A tryptophan on a strand, with an arginine from a neighbouring helix close by, was the landmark of this site on the bacterial addiction module toxin RelE. The binder was a nanobody. Every structure and binding effect described here was predicted by computation, and none was measured.

The target was: MLKSLKWLGRSREIVQGFVKKVRAEIGYQLYRVQQGLIPTDYKPMASVGKGVLEIRLHRPGEHRVIYVAKLKDRVYILHAFEKKTQKTSQRDIEIAKKNYQELIRRIGNLKIKE

The starting nanobody was: DVQLVESGGGLVQPGGSLRLSCAASGFSISTSMVGWFRQAPGKEREFIGAIDGLLDITYYAVSEKGRFTISRDNSKNTLYLQMNSLRPEDTAVYYCAASDPDTVSLLPEEFDYWGQGTLVTVSS

A model of the two together, with the target as the first chain:
């Protein structure tokens, strides 16, 4: 069963600005995640939230896509960025956290309205 | 205003081929989720396949088994469906549809924009 994707925050706008080769590689990795597979190169991002992973892309440049797929039947894209240094900036972590927390709030509201 | 206009339907013999076109206006297919559905008489609308324009992912329904190919021409803002080895059970109205840019889904209820449809009849 193939999970739907949902772009959160400005994540779609950011990826739209990446070069075509990077967007195609992101597509390949997200298609794997939609099938229930794990990206070929990833890092857990527990500081952002439970079940959050970072897809790592290496050519051209260094790009990251932060997502969660263990909530409901969807893959949620929390943030994306090009890594300019060896360290992920605290700003990128905070953006991903904000979008994760908003997602959790929205999911909690849906359960209450049941 | 978003519009999707299908064309290319008609009568074709079993085993034949047909190419459908979907001309889009009011949005760009190069960054959008656009796809094909069909509805046979007395049946629910059935997913055929779709392209996510942003990530360049192509999705196909398992039931099509390589007989159908989706393609696009971004310069013409047009989506195509190539159908080969057609069978009488492929007789249906074929629809082009597009979703909200933030949503990538294969479910018809998650597509917001629909064309009027084009009839394909496969009969001797």
């Amino acid at each position: 069963m193939l999970k739907s994707l949902k772009w959160l925050g400005r994540s779609r706008e950011i990826v739209q600005g990446f070069v075509k080769k990077v967007r195609a590689e992101i597509g390949y990795q997200l298609y794997r995640v939609q099938q229930g597979l794990i990206p070929t190169d990833y890092k857990p991002m527990a500081s952002v939230g439970k079940g959050v992973l970072e897809i790592r892309l290496h050519r051209p440049g260094e790009h990251r896509v932060i997502y969660v797929a263990k909530l409901k039947d969807r893959v949620y894209i929390l943030h994306a960025f090009e890594k300019k240094t060896q360290k992920t900036s605290q700003r990128d972590i905070e953006i991903a956290k904000k979008n994760y927390q908003e997602l959790i709030r929205r999911i909690g509201n849906l359960k209450i309205k049941e | 205003d978003v519009q999707l206009v299908e064309s290319g339907g008609g009568l074709v013999q079993p085993g034949g081929s047909l190419r459908l076109s979907c001309a889009a206006s009011g949005f760009s297919i190069s960054t959008s989720m656009v796809g094909w559905f069909r509805q046979a008489p007395g049946k629910e609308r059935e997913f055929i396949g779709a392209i996510d324009g942003l990530l360049d992912i192509t999705y196909y329904a398992v039931s099509e088994k390589g007989r159908f190919t989706i393609s696009r021409d971004n310069s013409k803002n047009t989506l195509y469906l190539q159908m080969n080895s057609l069978r009488p059970e492929d007789t249906a109205v074929y629809y082009c549809a597009a979703s909200d840019p933030d949503t990538v889904s294969l479910l018809p209820e998650e597509f917001d924009y629909w064309g009027q449809g084009t009839l394909v009849t496969v009969s001797s």

Numbering ran sequentially along each chain, without an antibody scheme. At the start, the nanobody's CDR3 paired with the target strand running from L5 to W7, CDR2 lay between target W7 and the helix carrying R23, G27 and Y31, and CDR1 reached target R12. Each design made replacements in the parent sequence, meaning the best nanobody so far.

## Design 1: D102->Y

We began in CDR3, where D102 lay against target W7 and shared a backbone hydrogen bond with it. With tyrosine there, the design ranked far worse and was dropped. No reliable binding arrangement emerged, so there were no contacts to explain why.

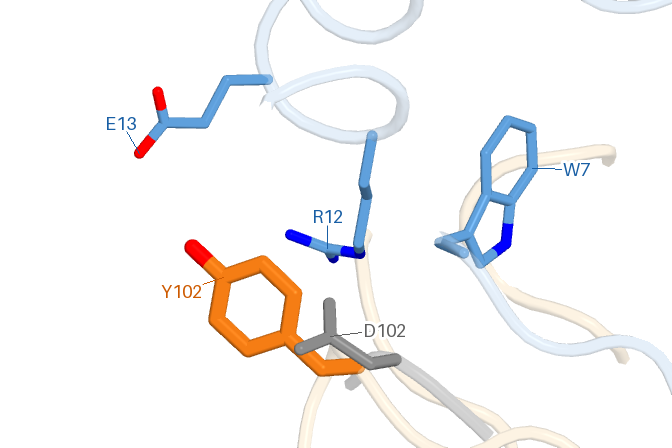
D102->Y laid onto the parent's pose near target W7, R12 and E13, with the old side chain gray, the new one orange and target residues blue. Dashes in these pictures mark polar contacts in a single prediction; the description keeps to bonds found in a majority of the models.

## Design 2: Y59->H

In CDR2, Y59 rested against target L2, Y31 and Q34 and hydrogen-bonded to Q34. Predicted binding was greatly reduced, and tyrosine stayed. Histidine kept only the Y31 contact, probably because its smaller ring could neither span the patch nor reach as far as the tyrosine hydroxyl.

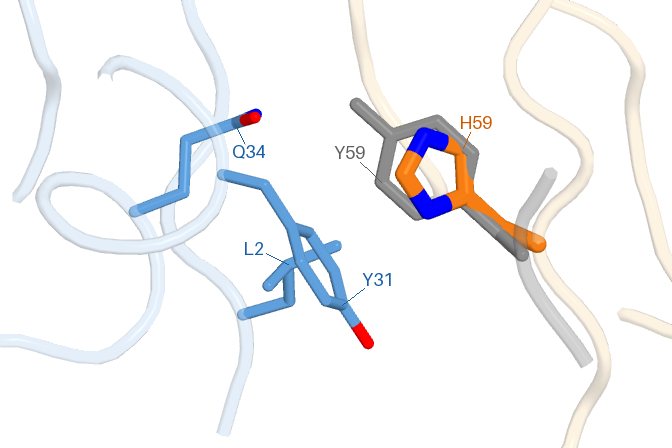
Y59->H beside target L2, Y31 and Q34.

## Design 3: T31->Q + L55->D

T31 in CDR1 made a backbone hydrogen bond to target R12 and touched Q16, while L55 in CDR2 nestled among target W7, R23, I26 and G27. The pair ranked far worse and was discarded. The nanobody could not be placed with confidence. Burying a charge in that largely nonpolar hollow was a plausible cause, though neither replacement was tested alone.

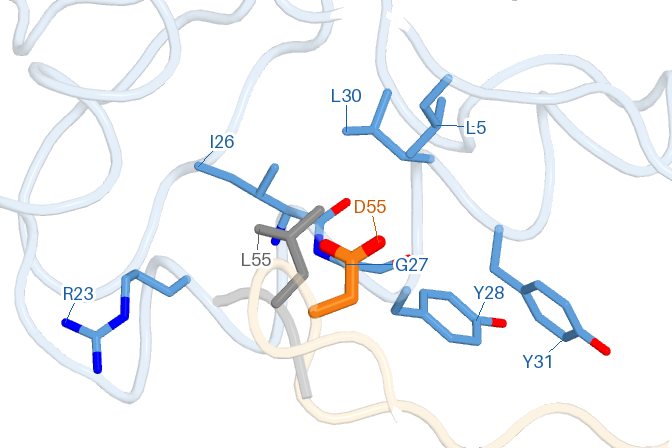
L55->D laid onto the parent's pose, near target R23, I26, G27 and L30.

## Design 4: L54->F + S105->P

L54 in CDR2 touched target W7, V15 and Q16, with a backbone hydrogen bond to R23. S105 in CDR3 hydrogen-bonded to target S4. The modelled interface deteriorated sharply, leaving no dependable pose, and the parent sequence stood. Proline removed a hydroxyl and may have strained the paired strand, but the bulkier phenylalanine could also have contributed.

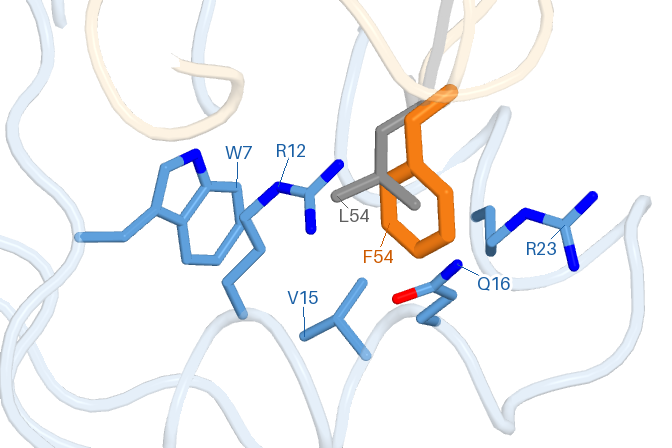
L54->F laid onto the parent's pose, near target W7, V15, Q16 and R23.

## Design 5: I57->V

I57 in CDR2 lay on the target helix at G27 and Y31, and valine shortened it by one carbon. This design ranked better and became the parent sequence. V57 kept the G27 contact but lost Y31 in this model. A compact side chain may have sat more easily over the glycine, although the contacts alone did not explain the gain.

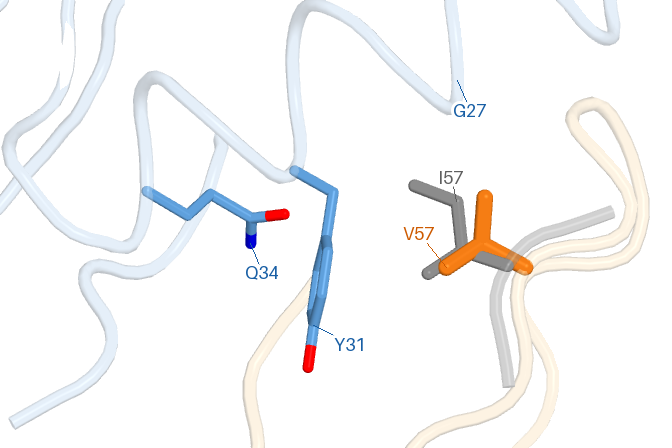
I57->V beside target G27, Y31 and Q34.

## Design 6: L55->T + D102->I + E110->Y

Binder L55 filled the hollow beside target W7, D102 paired with the backbone of that tryptophan, and E110 in CDR3 formed a salt bridge with target R74. Predicted binding was much reduced, and nothing was carried forward. No trustworthy complex emerged. Poorer nonpolar packing and a lost charge pair were both candidates, but the three effects could not be separated.

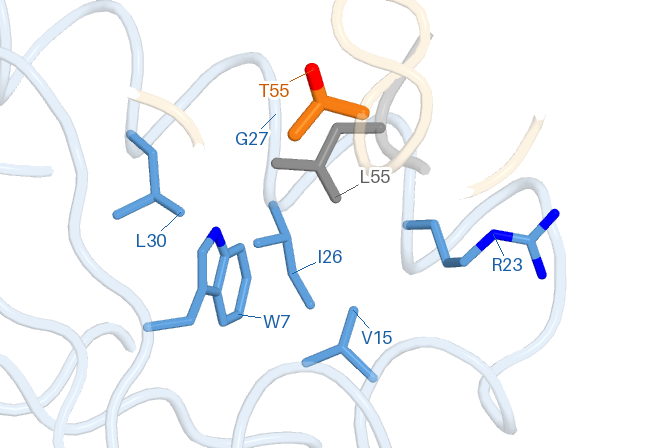
L55->T laid onto the parent's pose, near target W7, R23, I26 and G27.

## Design 7: T58->I + D102->Y

T58 in CDR2 had no lasting contact with the target, and D102 still held its backbone bond to target W7. The modelled interface improved, and both replacements joined V57 in the parent sequence. Y102 kept the backbone bond, lay against target W7 and R12, and hydrogen-bonded to E13, while I58 made no consistent contact.

An aromatic ring suits the flat faces of tryptophan and arginine, yet this same tyrosine had fared very badly in design 1. Its value apparently depended on binder V57, I58 or both, perhaps through the way the loops were supported.

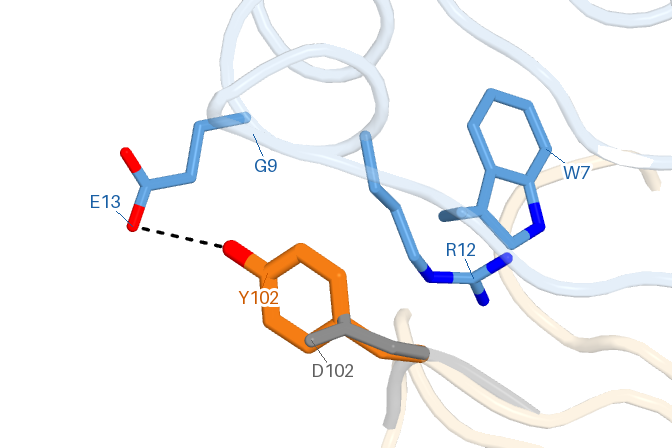
D102->Y beside target W7, G9, R12 and E13.

## Design 8: S28->A + S32->N

Both serines sat in CDR1, where S28 made no regular target contact and S32 only grazed target R12. The result ranked far worse and was set aside. Neither new residue engaged the target steadily, and binder T31 lost its contact with target Q16. That suggested a shifted loop, although the visible change was small for so large a drop.

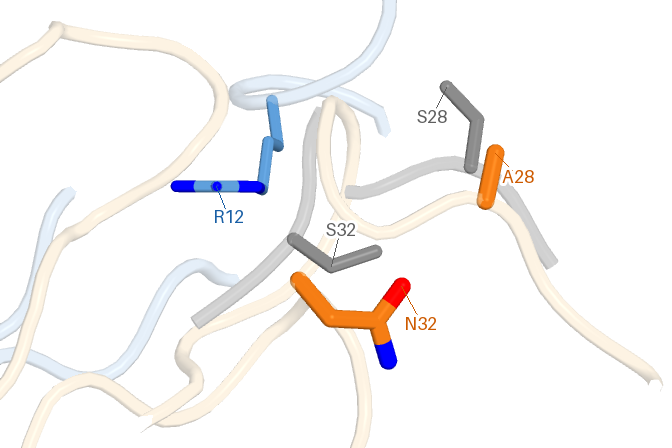
S28->A + S32->N, shown with target R12.

## Design 9: L54->T + T103->E

By now binder L54 lay against target R12, Q16 and R23, keeping its backbone bond to R23. T103 in CDR3 hydrogen-bonded to target K6. Predicted binding was sharply reduced, with no convincing pose, so the parent sequence remained. Glutamate near lysine might have looked attractive, but any benefit was seemingly outweighed, possibly because threonine covered less surface than leucine.

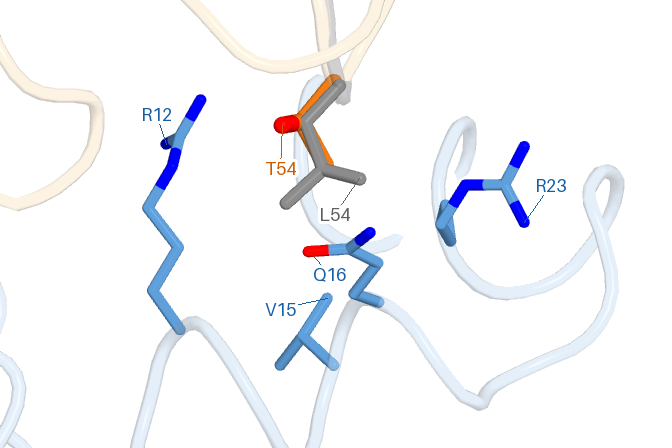
L54->T laid onto the parent's pose, near target R12, V15, Q16 and R23.

## Design 10: L55->F + Y102->D + V104->T

Binder L55 occupied its hollow, and Y102 engaged target W7, R12 and E13. V104 in CDR3 met target L5 through both packing and a backbone hydrogen bond. This combination ranked far worse and was abandoned, its placement uncertain. Crowding at 55, loss of the ring at 102 and added polarity at 104 could each have played a part.

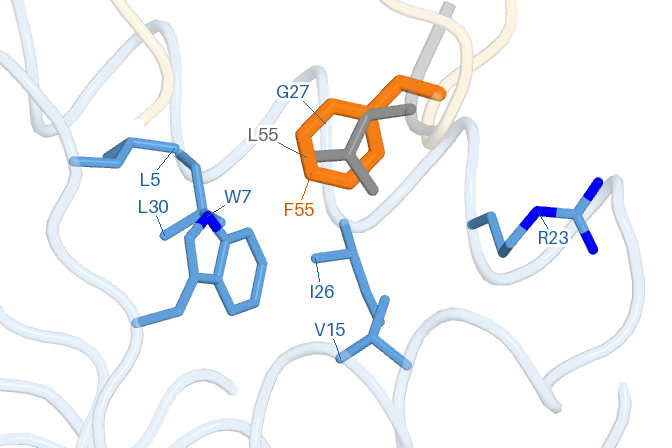
L55->F among target W7, R23, I26, G27 and L30.

## Design 11: L54->Y

Here only binder L54 changed, the leucine lying across target R12, Q16 and R23. The modelled interface deteriorated severely, and leucine was retained. With no credible pose to inspect, one could only infer that the long, hydroxyl-tipped ring was hard to accommodate there.

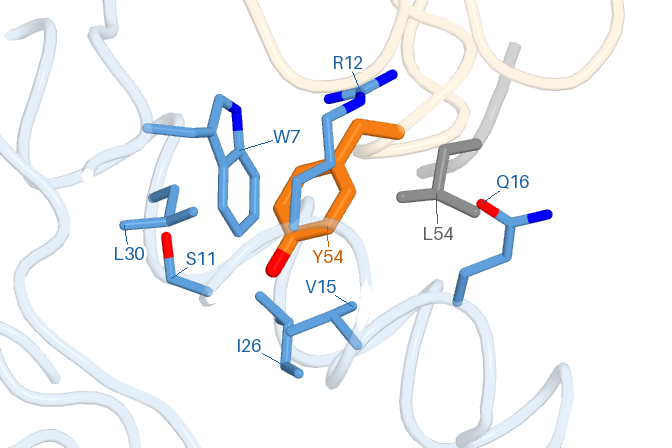
L54->Y laid onto the parent's pose, near target W7, R12, V15 and Q16.

## Design 12: S32->D + T103->W + V104->R

Binder S32 brushed target R12, while T103 and V104 held the target strand at K6 and L5, respectively. The design ranked far worse and went no further.

The nanobody took up a different pose. W103 made a backbone hydrogen bond to target W7 and touched W7, R12, V15 and Q16. R104 lay against target G27 and L30 and hydrogen-bonded to Q34, while binder D32 found no stable partner. These new contacts apparently could not make up for the lost pairing with target L5.

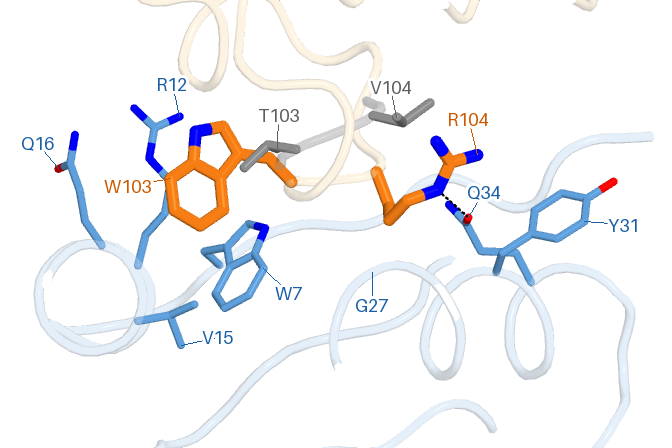
T103->W + V104->R, with the old binder laid onto the new pose, near target W7, R12, G27 and Q34.

## Design 13: S32->G + L54->F + L106->V

Binder S32 and, in CDR3, L106 made only glancing contacts, with target R12 and L2 respectively. L54 lay against target R12, Q16 and R23. Predicted binding was essentially unchanged, so the parent sequence was kept.

F54 touched target W7, R12, V15 and Q16, V106 settled against target L2, and binder S105 gained packing and a hydrogen bond with target S4. In exchange, G32 had no steady contact, the backbone bond to target R23 disappeared, binder T31 left target Q16, and binder D52 lost a salt bridge to target R12. Gains and losses may have cancelled. Phenylalanine at 54 was at least tolerable in this company.

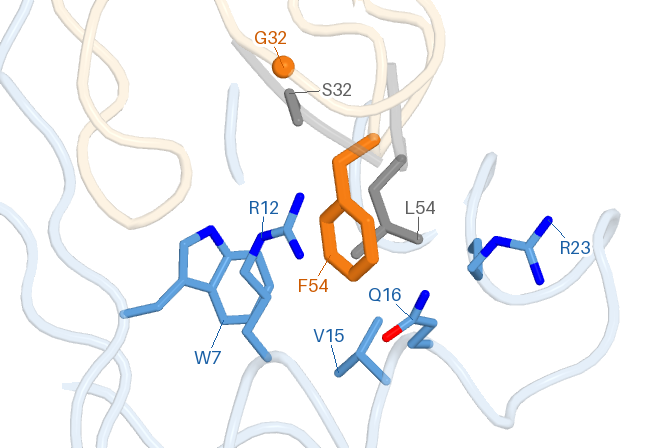
S32->G + L54->F beside target W7, R12, V15, Q16 and R23.

## Design 14: L55->V

This replacement kept binder position 55 nonpolar but shortened its reach toward target W7, R23, I26 and G27. It ranked far worse, gave no reliable complex and was dropped. Being hydrophobic was evidently not enough. The hollow seemed to need leucine's length and shape, consistent with the combinations that had put aspartate, threonine or phenylalanine there.

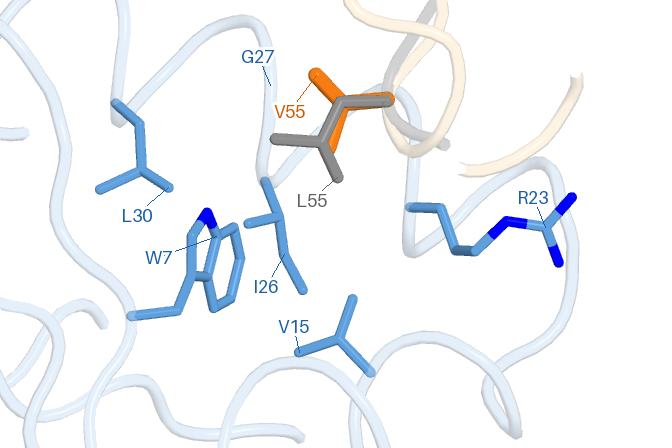
L55->V laid onto the parent's pose, near target W7, R23, I26 and G27.

## Design 15: S32->N

Binder S32, just skimming target R12, now became asparagine on its own. Predicted binding was reduced, and serine stayed. N32 made no lasting contact. Binder L54 and T103 gained packing against target V15 and K6, respectively, but T31 again lost target Q16. In this background, the larger side chain perhaps disturbed CDR1 without finding a partner.

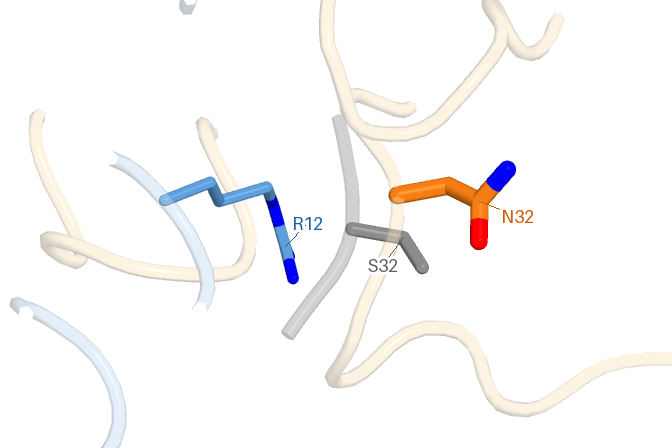
S32->N beside target R12.

## Design 16: S32->N + S99->P + L106->V

Binder S32 and L106 lightly touched target R12 and L2, respectively, and S99 in CDR3 had no regular target contact. Together, the replacements ranked better, and all three entered the parent sequence.

N32 now hydrogen-bonded to target R12, and V106 rested on target L2. Binder L54 gained packing with target W7, T103 with target K6, and S105 hydrogen-bonded to target S4. Lost were the salt bridge from binder D52 to target R12 and the packing of binder T31 and L54 against target Q16 and R23, respectively. Proline may have stiffened CDR3 in a shape that let asparagine reach its partner, but no design isolated its effect.

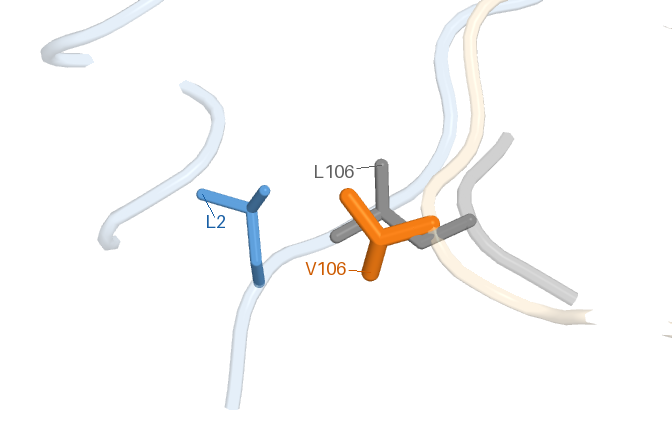
L106->V beside target L2.

## What the predictions favored

Design 16 was the best overall and ranked far better than the start, with a confidently predicted interface. It carried S32->N + I57->V + T58->I + S99->P + D102->Y + L106->V.

Its sequence was: DVQLVESGGGLVQPGGSLRLSCAASGFSISTNMVGWFRQAPGKEREFIGAIDGLLDVIYYAVSEKGRFTISRDNSKNTLYLQMNSLRPEDTAVYYCAAPDPYTVSVLPEEFDYWGQGTLVTVSS

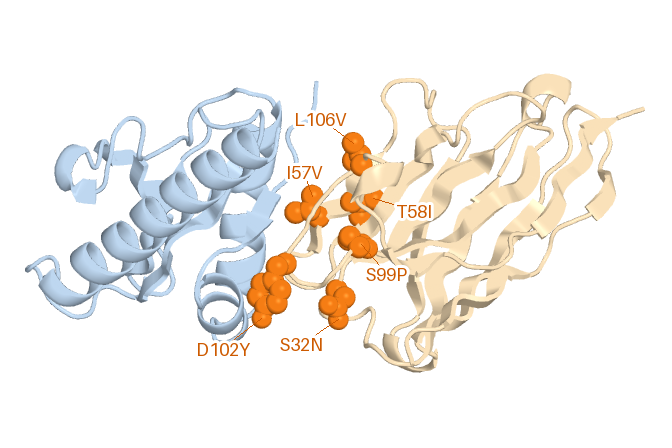
The whole final complex, with the target pale blue, the binder pale orange and side chains that differ from the start as orange spheres.

Along the target helices, the predictions favored closely fitted CDR2 side chains: leucine at 55 in the hollow by target W7 and I26, leucine at 54 beside it, a compact valine at 57 over target G27, and tyrosine at 59 reaching target Q34.

Along the strand, they favored backbone pairing from binder 102 and 104 to target W7 and L5. The best design had small hydroxyl side chains at 103 and 105, valines at 104 and 106, and an acid at 110 facing target R74. Around target R12, tyrosine at 102 and asparagine at 32 were favored only in combinations, which included I58 and P99 outside the contact surface.

The predictions argued against shortening binder L55, putting tyrosine at 54 or shrinking Y59 to histidine. Less directly, they disfavored charge, polarity or extra bulk at 55, and large, charged or proline residues in the stretch from 103 to 105.